# Nanobody changes against a VRR-NUC domain protein

An arginine on one of the target's helices stood out at this site, surrounded in the starting model by aromatic, aliphatic, polar and acidic side chains of the binder. The target was a VRR-NUC domain-containing protein from a Caldilineaceae bacterium, and the binder was a 121-residue nanobody.

Target sequence: MPRRAAKVDANQNEIVRAIRDAYGPHTVLDLSAVGGGCPDLLIGVRGKNLFAELKTATGKLTNDQIHFHDRWQGQLCVARSLDEVLRIIEMETI

Starting nanobody: QVQLVESGGGLVQAGGSLRLSCAASGFTISDSHPAWYRQAPGKEREWVAAITSRDGRTRYADSVKGRFTISRDNAKNTVYLQMNSLKPEDTAVYYCNVLSRRRGIITGDYWGQGTQVTVSA

Predicted starting complex, target first:
């Protein structure tokens, strides 16, 4: 049975820890308290900066987040699992 | 409705070749990060090859470098994996994965159902 369906319930703390374990302690900044639709994380790896909005499998963007996403012109992703975040980092920074 | 349909798997003798296809519908592959993964029995899924959408570069796992080639045909909205000089160690279920981009944002993570590749000695 292919193992793609287990989007494990990874919380933000687990995701941040895993990024730091894989890429070093100074590769992620937690922005979840900033507000105004700002994504949850700023990830800095291999000379690239990437905003990451973290959602549960069924989570929806708020209106503020939609507004931010529509106007931000830099690198941004929406991810719903740790596995997804790690794959996005590799694809965006290589 | 987004769909990835893989084909081209099968049984082949060592030293042989196979070409896997992954036809995409519901989104445009040219704005995406297509990749191939594989999973052998009792092992974790491993990355095999990818095309980055930012500069179009291809990347390969060390175990397949020089033998496998990933490509895409934007007119057919299809990703390919050409597998040459196959070894029994290449036996696995192969999965097409696409991280889709829309308006500069990666918002989708799509997987095919997988296709079996079996390489006999």
């Amino acid at each position: 049975m292919p193992r793609r369906a287990a989007k494990v319930d990874a919380n933000q703390n687990e995701i941040v820890r895993a990024i730091r374990d894989a890429y070093g302690p100074h590769t992620v900044l937690d922005l979840s308290a900033v507000g105004g639709g700002c994504p949850d994380l700023l990830i800095g790896v291999r000379g690239k900066n990437l905003f990451a909005e973290l959602k549960t499998a069924t989570g929806k963007l708020t209106n503020d987040q939609i507004h931010f996403h529509d106007r931000w012109q830099g690198q941004l992703c929406v991810a719903r699992s740790l596995d997804e975040v790690l794959r996005i980092i590799e694809m965006e920074t290589i | 409705q987004v769909q990835l349909v893989e084909s081209g798997g099968g049984l082949v003798q060592a030293g042989g070749s196979l070409r896997l296809s992954c036809a995409a519908s519901g989104f445009t592959i040219s704005d995406s990060h297509p990749a191939w993964y594989r999973q052998a029995p009792g092992k974790e899924r491993e990355w095999v090859a990818a095309i980055t959408s930012r500069d179009g570069r291809t990347r390969y796992a060390d175990s397949v470098k020089g033998r496998f080639t990933i490509s895409r045909d934007n007119a057919k909205n299809t990703v390919y994996l050409q597998m040459n000089s196959l070894k029994p160690e290449d036996t696995a279920v192969y999965y097409c994965n696409v991280l889709s981009r829309r308006r500069g944002i990666i918002t989708g993570d799509y997987w095919g159902q997988g296709t079996q590749v079996t390489v006999s000695a």

All structures and outcomes here were computed, and none was tested experimentally. Numbering ran sequentially along each chain, with no antibody scheme. Each variant was built on and compared with the baseline, the best design so far.

## p.Ile51Val

All told, p.Ile51Val was predicted to bind more weakly and was dropped. Ile51, in CDR2, had only grazed target Met91, yet with valine the complex could not be modelled reliably. So marginal a contact did not explain the loss.

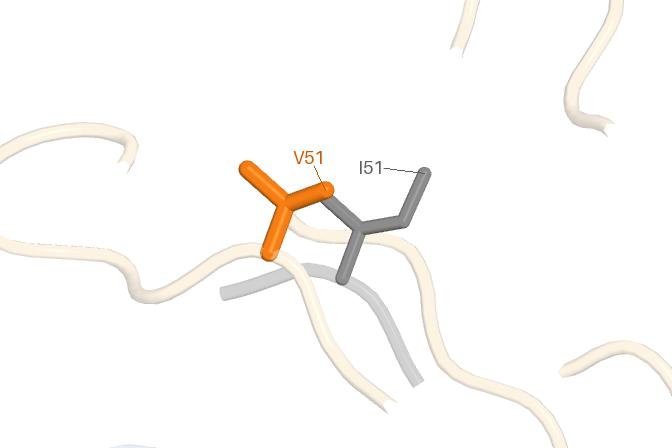
The p.Ile51Val site, with no target residue near enough to draw; close-ups show old side chains in gray, new ones in orange and target residues in blue. The close-ups each come from a single predicted structure, whose polar contacts are dashed; a bond that most other predictions lack is treated as absent in the text.

## p.Gly104Asn

The affinity of p.Gly104Asn was estimated to be far higher, and it became the baseline. Gly104, in CDR3, had hardly reached target Leu76. Asparagine hydrogen-bonded to the backbone of target Trp72 and Gly74, rested against Gln73 and Gly74, and paired its own backbone with Leu76. An amide can both donate and accept hydrogen bonds, which probably suited this loop's backbone.

Elsewhere, binder Arg101 gained a hydrogen bond to target Gln75 and binder Ile106 met target Cys77, while binder Arg103 lost its salt bridge to target Asp70.

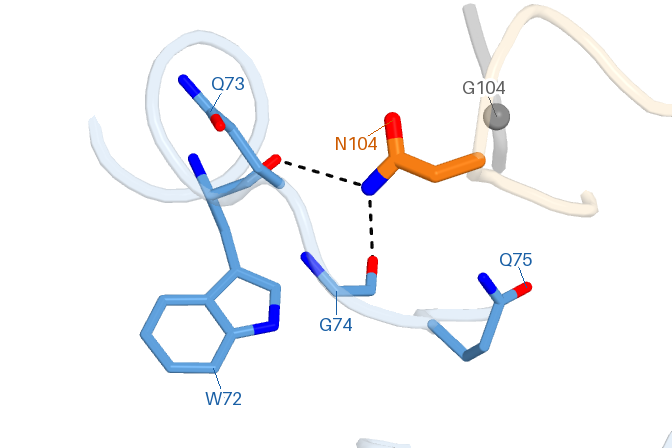
The p.Gly104Asn change beside target Trp72, Gln73, Gly74 and Gln75.

## p.Asp109His

For p.Asp109His, modelled affinity appeared far lower, so aspartate stayed. Asp109, in CDR3, had formed a salt bridge with target Arg87 while lying against the like-charged Glu84. Histidine gave no dependable binding geometry, suggesting that the attraction to Arg87 mattered more than the repulsion from Glu84.

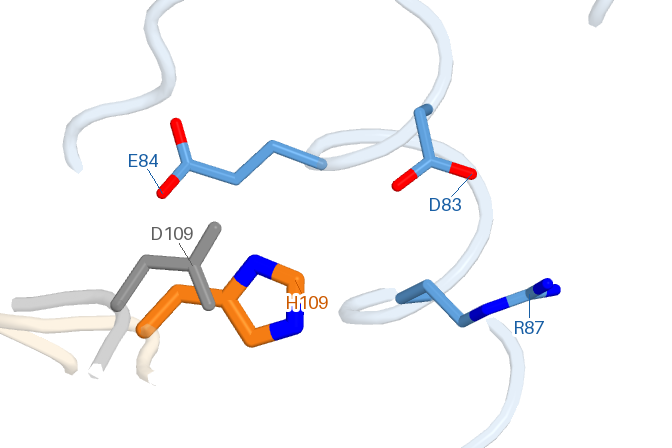
The p.Asp109His change beside target Asp83, Glu84 and Arg87.

## p.Arg59Tyr + p.Ile106Phe

Under p.Arg59Tyr + p.Ile106Phe, the interface was expected to become much weaker, and neither change was kept. Arg59, in CDR2, had leaned on target Ile94. Binder Ile106 had paired with the backbone of target Leu76 and Val78 and nestled among Cys77, Ile88 and Glu92. No reliable complex emerged. A phenyl ring may have crowded that space, but either change could have been responsible.

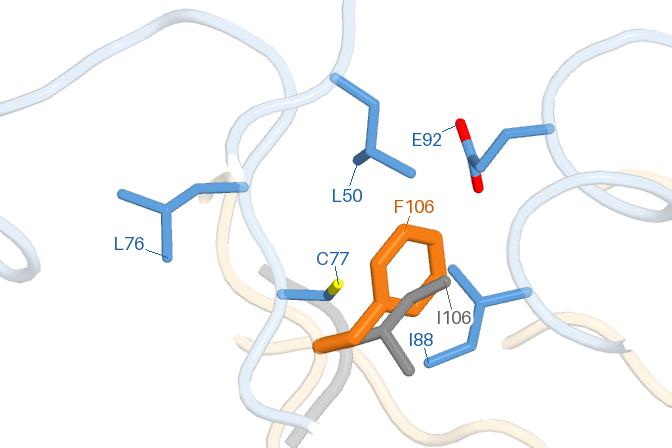
The p.Ile106Phe change among target Leu50, Leu76, Cys77, Ile88 and Glu92.

## p.Arg57Lys

The prediction marked p.Arg57Lys as probably neutral, and the baseline kept arginine. Neither residue at this CDR2 position made lasting contact with the target, and the positive charge was conserved.

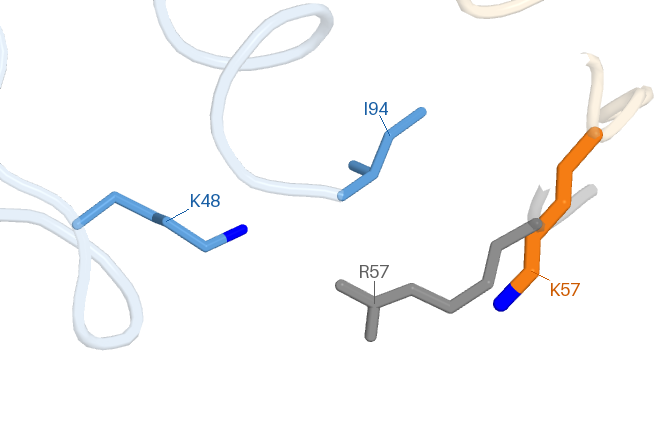
The p.Arg57Lys change with target Lys48 and Ile94.

## p.Ile51Pro + p.Asn104Asp

When p.Ile51Pro + p.Asn104Asp was evaluated, the computed effect on binding was strongly unfavorable, and both were discarded. The nanobody could not be placed with confidence. Aspartate lacks the side-chain donor that Asn104 had offered the target loop, while proline may have distorted the start of CDR2. Their effects could not be separated.

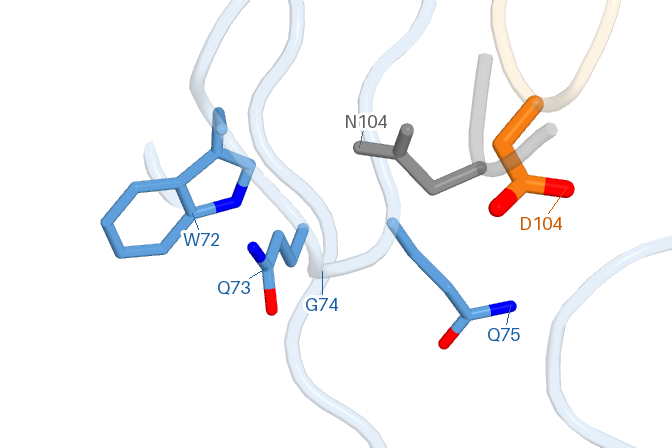
The p.Asn104Asp change beside target Trp72 through Gln75.

## p.Thr52Asn + p.Ile106Val

Overall, p.Thr52Asn + p.Ile106Val was predicted to bind more strongly, and both changes entered the baseline. Thr52, in CDR2, had only brushed target Met91, whereas asparagine hydrogen-bonded to its backbone. Val106, smaller but still β-branched, preserved isoleucine's strand pairing and packing partners.

Hydrogen bonds from binder Arg101 to target Gln75 and from binder Asn104 to target Leu76 disappeared. The new Met91 bond may have outweighed them, although neither change was tried alone.

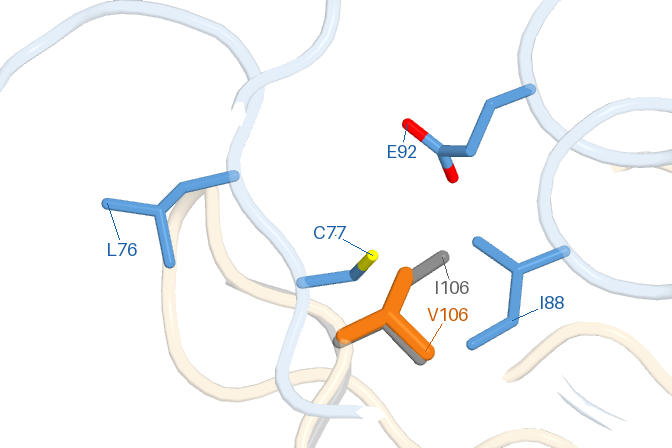
The p.Ile106Val change among target Leu76, Cys77, Ile88 and Glu92.

## p.Arg103Thr

The estimated affinity of p.Arg103Thr fell far below the baseline's, so arginine remained. Arg103, in CDR3, had lightly touched target His69, Asp70 and Trp72; threonine held no steady contact. Binder Asn104 regained its backbone bond to target Leu76, and binder His33 settled against target Glu92. Losing positive charge near Asp70 perhaps mattered, but the contacts did not explain so large a drop.

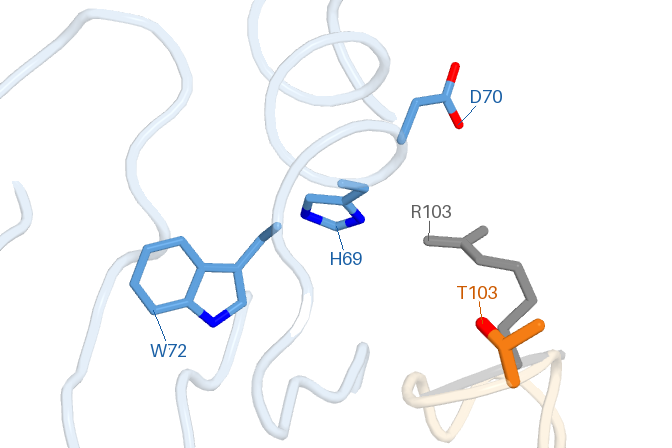
The p.Arg103Thr change beside target His69, Asp70 and Trp72.

## p.His33Arg

With p.His33Arg, computed affinity seemed much lower, and the change was rejected. His33, in CDR1, had lain against target Met91 and hydrogen-bonded to Glu92. Arginine yielded no convincing complex despite that nearby acid, suggesting that fit counted for more than complementary charge.

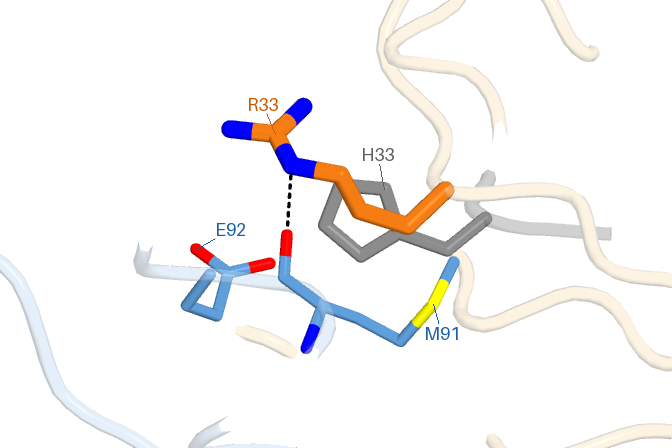
The p.His33Arg change beside target Met91 and Glu92.

## p.His33Asn + p.Leu99Arg

Under p.His33Asn + p.Leu99Arg, the interface was predicted to weaken greatly, and the baseline stood. Leu99, in CDR3, had covered target Arg87, Ile88 and Met91, sharing Met91 with binder His33. The variant's placement was uncertain. A positive charge on this largely nonpolar patch beside Arg87 was plausibly costly, but so was removing the histidine ring.

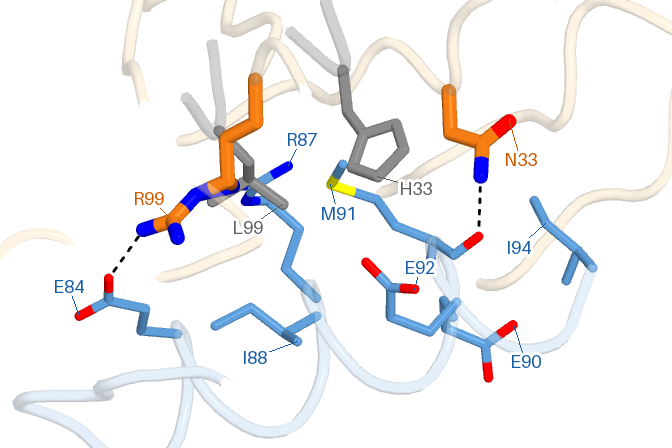
The p.His33Asn + p.Leu99Arg changes with target residues including Arg87, Ile88, Met91 and Glu92.

## p.Asn97Trp

Modelling marked p.Asn97Trp as probably a much worse binder, and it was set aside. Asn97, in CDR3, had hydrogen-bonded to target Arg87. Tryptophan produced no trustworthy arrangement, possibly because binder Tyr37 and Trp111 already flanked that arginine and left little room.

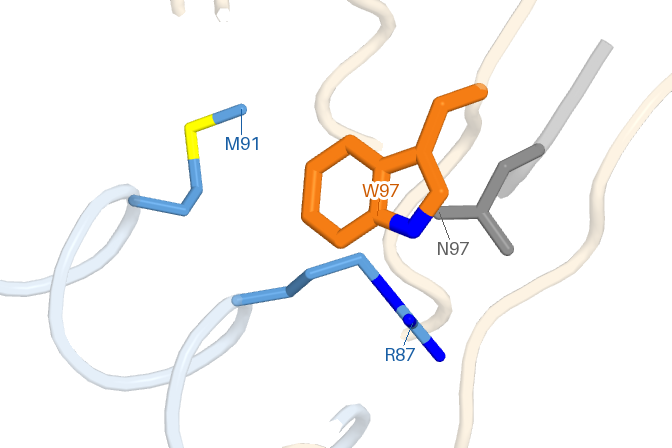
The p.Asn97Trp change beside target Arg87 and Met91.

## p.Asn104Arg

Evaluation of p.Asn104Arg gave a strongly unfavorable binding prediction, so asparagine stayed. Arginine still touched target Gln73 but lost the hydrogen bonds to the Trp72 and Gly74 backbone. Binder Arg54 and Arg101 gained polar contacts with target Glu92, though Arg54 also approached the like-charged target Lys48. Together with the glycine comparison, this suggested that the loop favored a short amide.

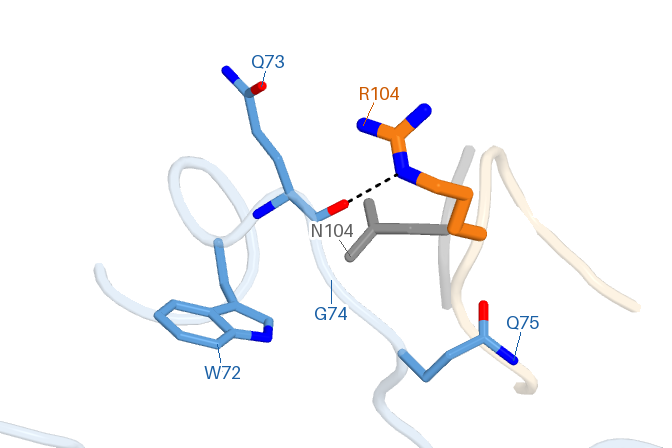
The p.Asn104Arg change beside target Trp72 through Gln75.

## p.Asp109His on the updated baseline

All told, p.Asp109His was again predicted to bind far more weakly and was dropped. This time the contacts could be read: histidine hydrogen-bonded to target Glu84 but lost the Arg87 salt bridge. Binder Tyr37 also left Arg87, and binder Arg45 lost its salt bridge to target Asp83. New contacts from binder His33 and Asn52 apparently could not compensate.

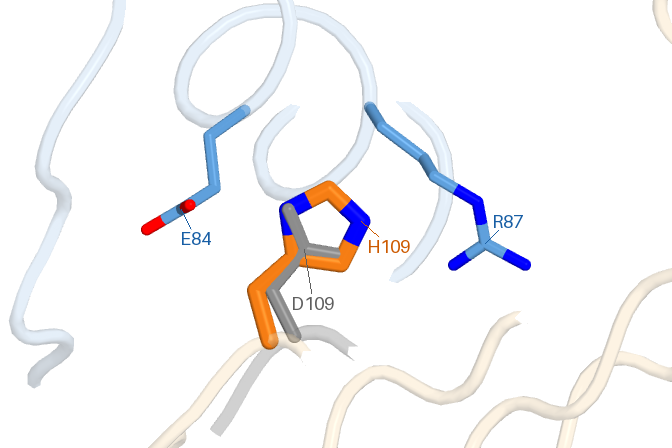
The p.Asp109His change beside target Glu84 and Arg87.

## p.Asp109Glu

The affinity of p.Asp109Glu was estimated to be higher, and it became the baseline. Glutamate kept the salt bridge with target Arg87 and now also packed against it, while remaining near Glu84. The extra methylene probably improved the fit without sacrificing charge. Meanwhile, binder Asn97 lost its hydrogen bond to Arg87, and binder Arg45 lost both its bridge to target Asp83 and its repulsive approach to Arg87.

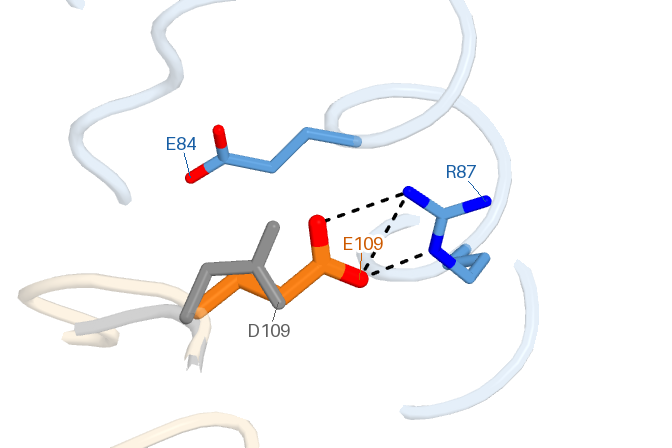
The p.Asp109Glu change beside target Glu84 and Arg87.

## p.Ile105Val

For p.Ile105Val, predicted affinity appeared lower, so isoleucine remained. Ile105, in CDR3, had spanned target His69 and Leu76, but valine reached only Leu76. The shorter reach likely cost more than binder Asn104 recovered by renewing its backbone bond to Leu76.

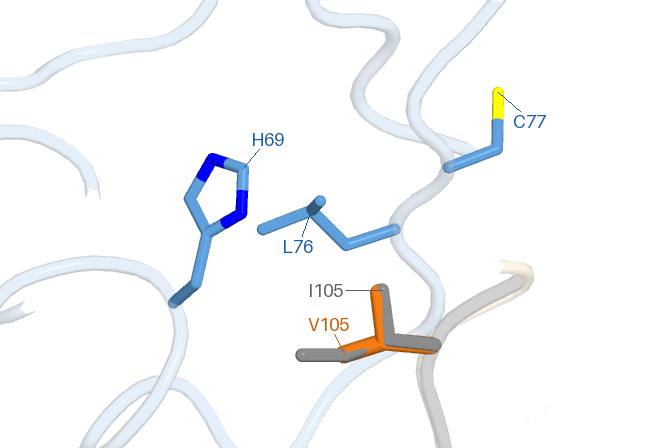
The p.Ile105Val change beside target His69, Leu76 and Cys77.

## p.Ile105Leu

Under p.Ile105Leu, the interface was expected to become far weaker, and the change was not kept. Leucine retained target Leu76 but exchanged His69 for Cys77. Farther away, binder Asn52 met target Ile94, and binder Arg59 bridged to target Glu90 while nearing the like-charged Arg46. Both replacements of Ile105 lost His69, suggesting that this contact mattered, although it did not explain why leucine's loss was larger.

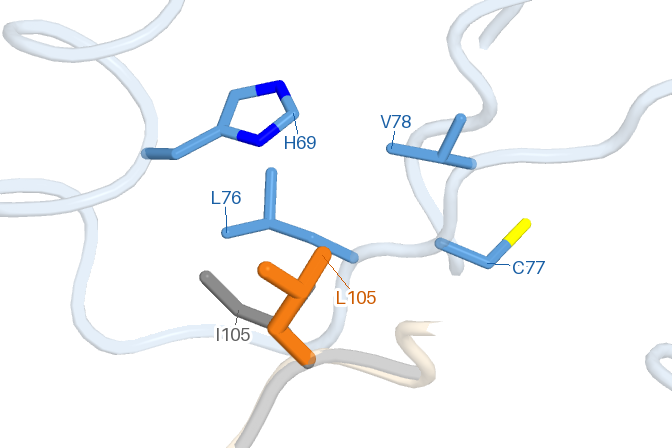
The p.Ile105Leu change beside target His69, Leu76, Cys77 and Val78.

## p.Thr52Asn + p.Gly104Asn + p.Ile106Val + p.Asp109Glu

The best design carried these four changes. It was predicted to bind far better than the starting nanobody, with moderate confidence in the modelled interface.

Final nanobody: QVQLVESGGGLVQAGGSLRLSCAASGFTISDSHPAWYRQAPGKEREWVAAINSRDGRTRYADSVKGRFTISRDNAKNTVYLQMNSLKPEDTAVYYCNVLSRRRNIVTGEYWGQGTQVTVSA

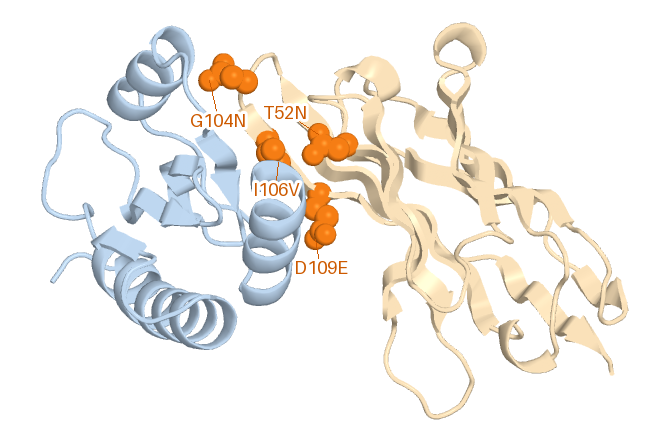
The whole final complex, with the target pale blue, the binder pale orange and the changed side chains as orange spheres.

Along the target's loop and strand, the predictions favored a closely fitted CDR3: Arg103 near target Asp70, the Asn104 amide against the loop backbone, and Ile105 spanning target His69 and Leu76. A β-branched residue at binder position 106 paired with the strand.

On the helix, they favored an acid at binder position 109, preferably glutamate, facing target Arg87 alongside binder Tyr37 and Trp111. Binder His33 and nonpolar Leu99 covered target Met91, whose backbone bonded to binder Asn52, a residue assessed only together with Val106.

The predictions disfavored histidine at binder position 109, bulkier residues at 33 and 97, threonine at 103, arginine at 104, and even conservative replacements of Ile51 or Ile105. Phenylalanine at 106, aspartate at 104 and arginine at 99 remained suspect, each having been tried only in a pair.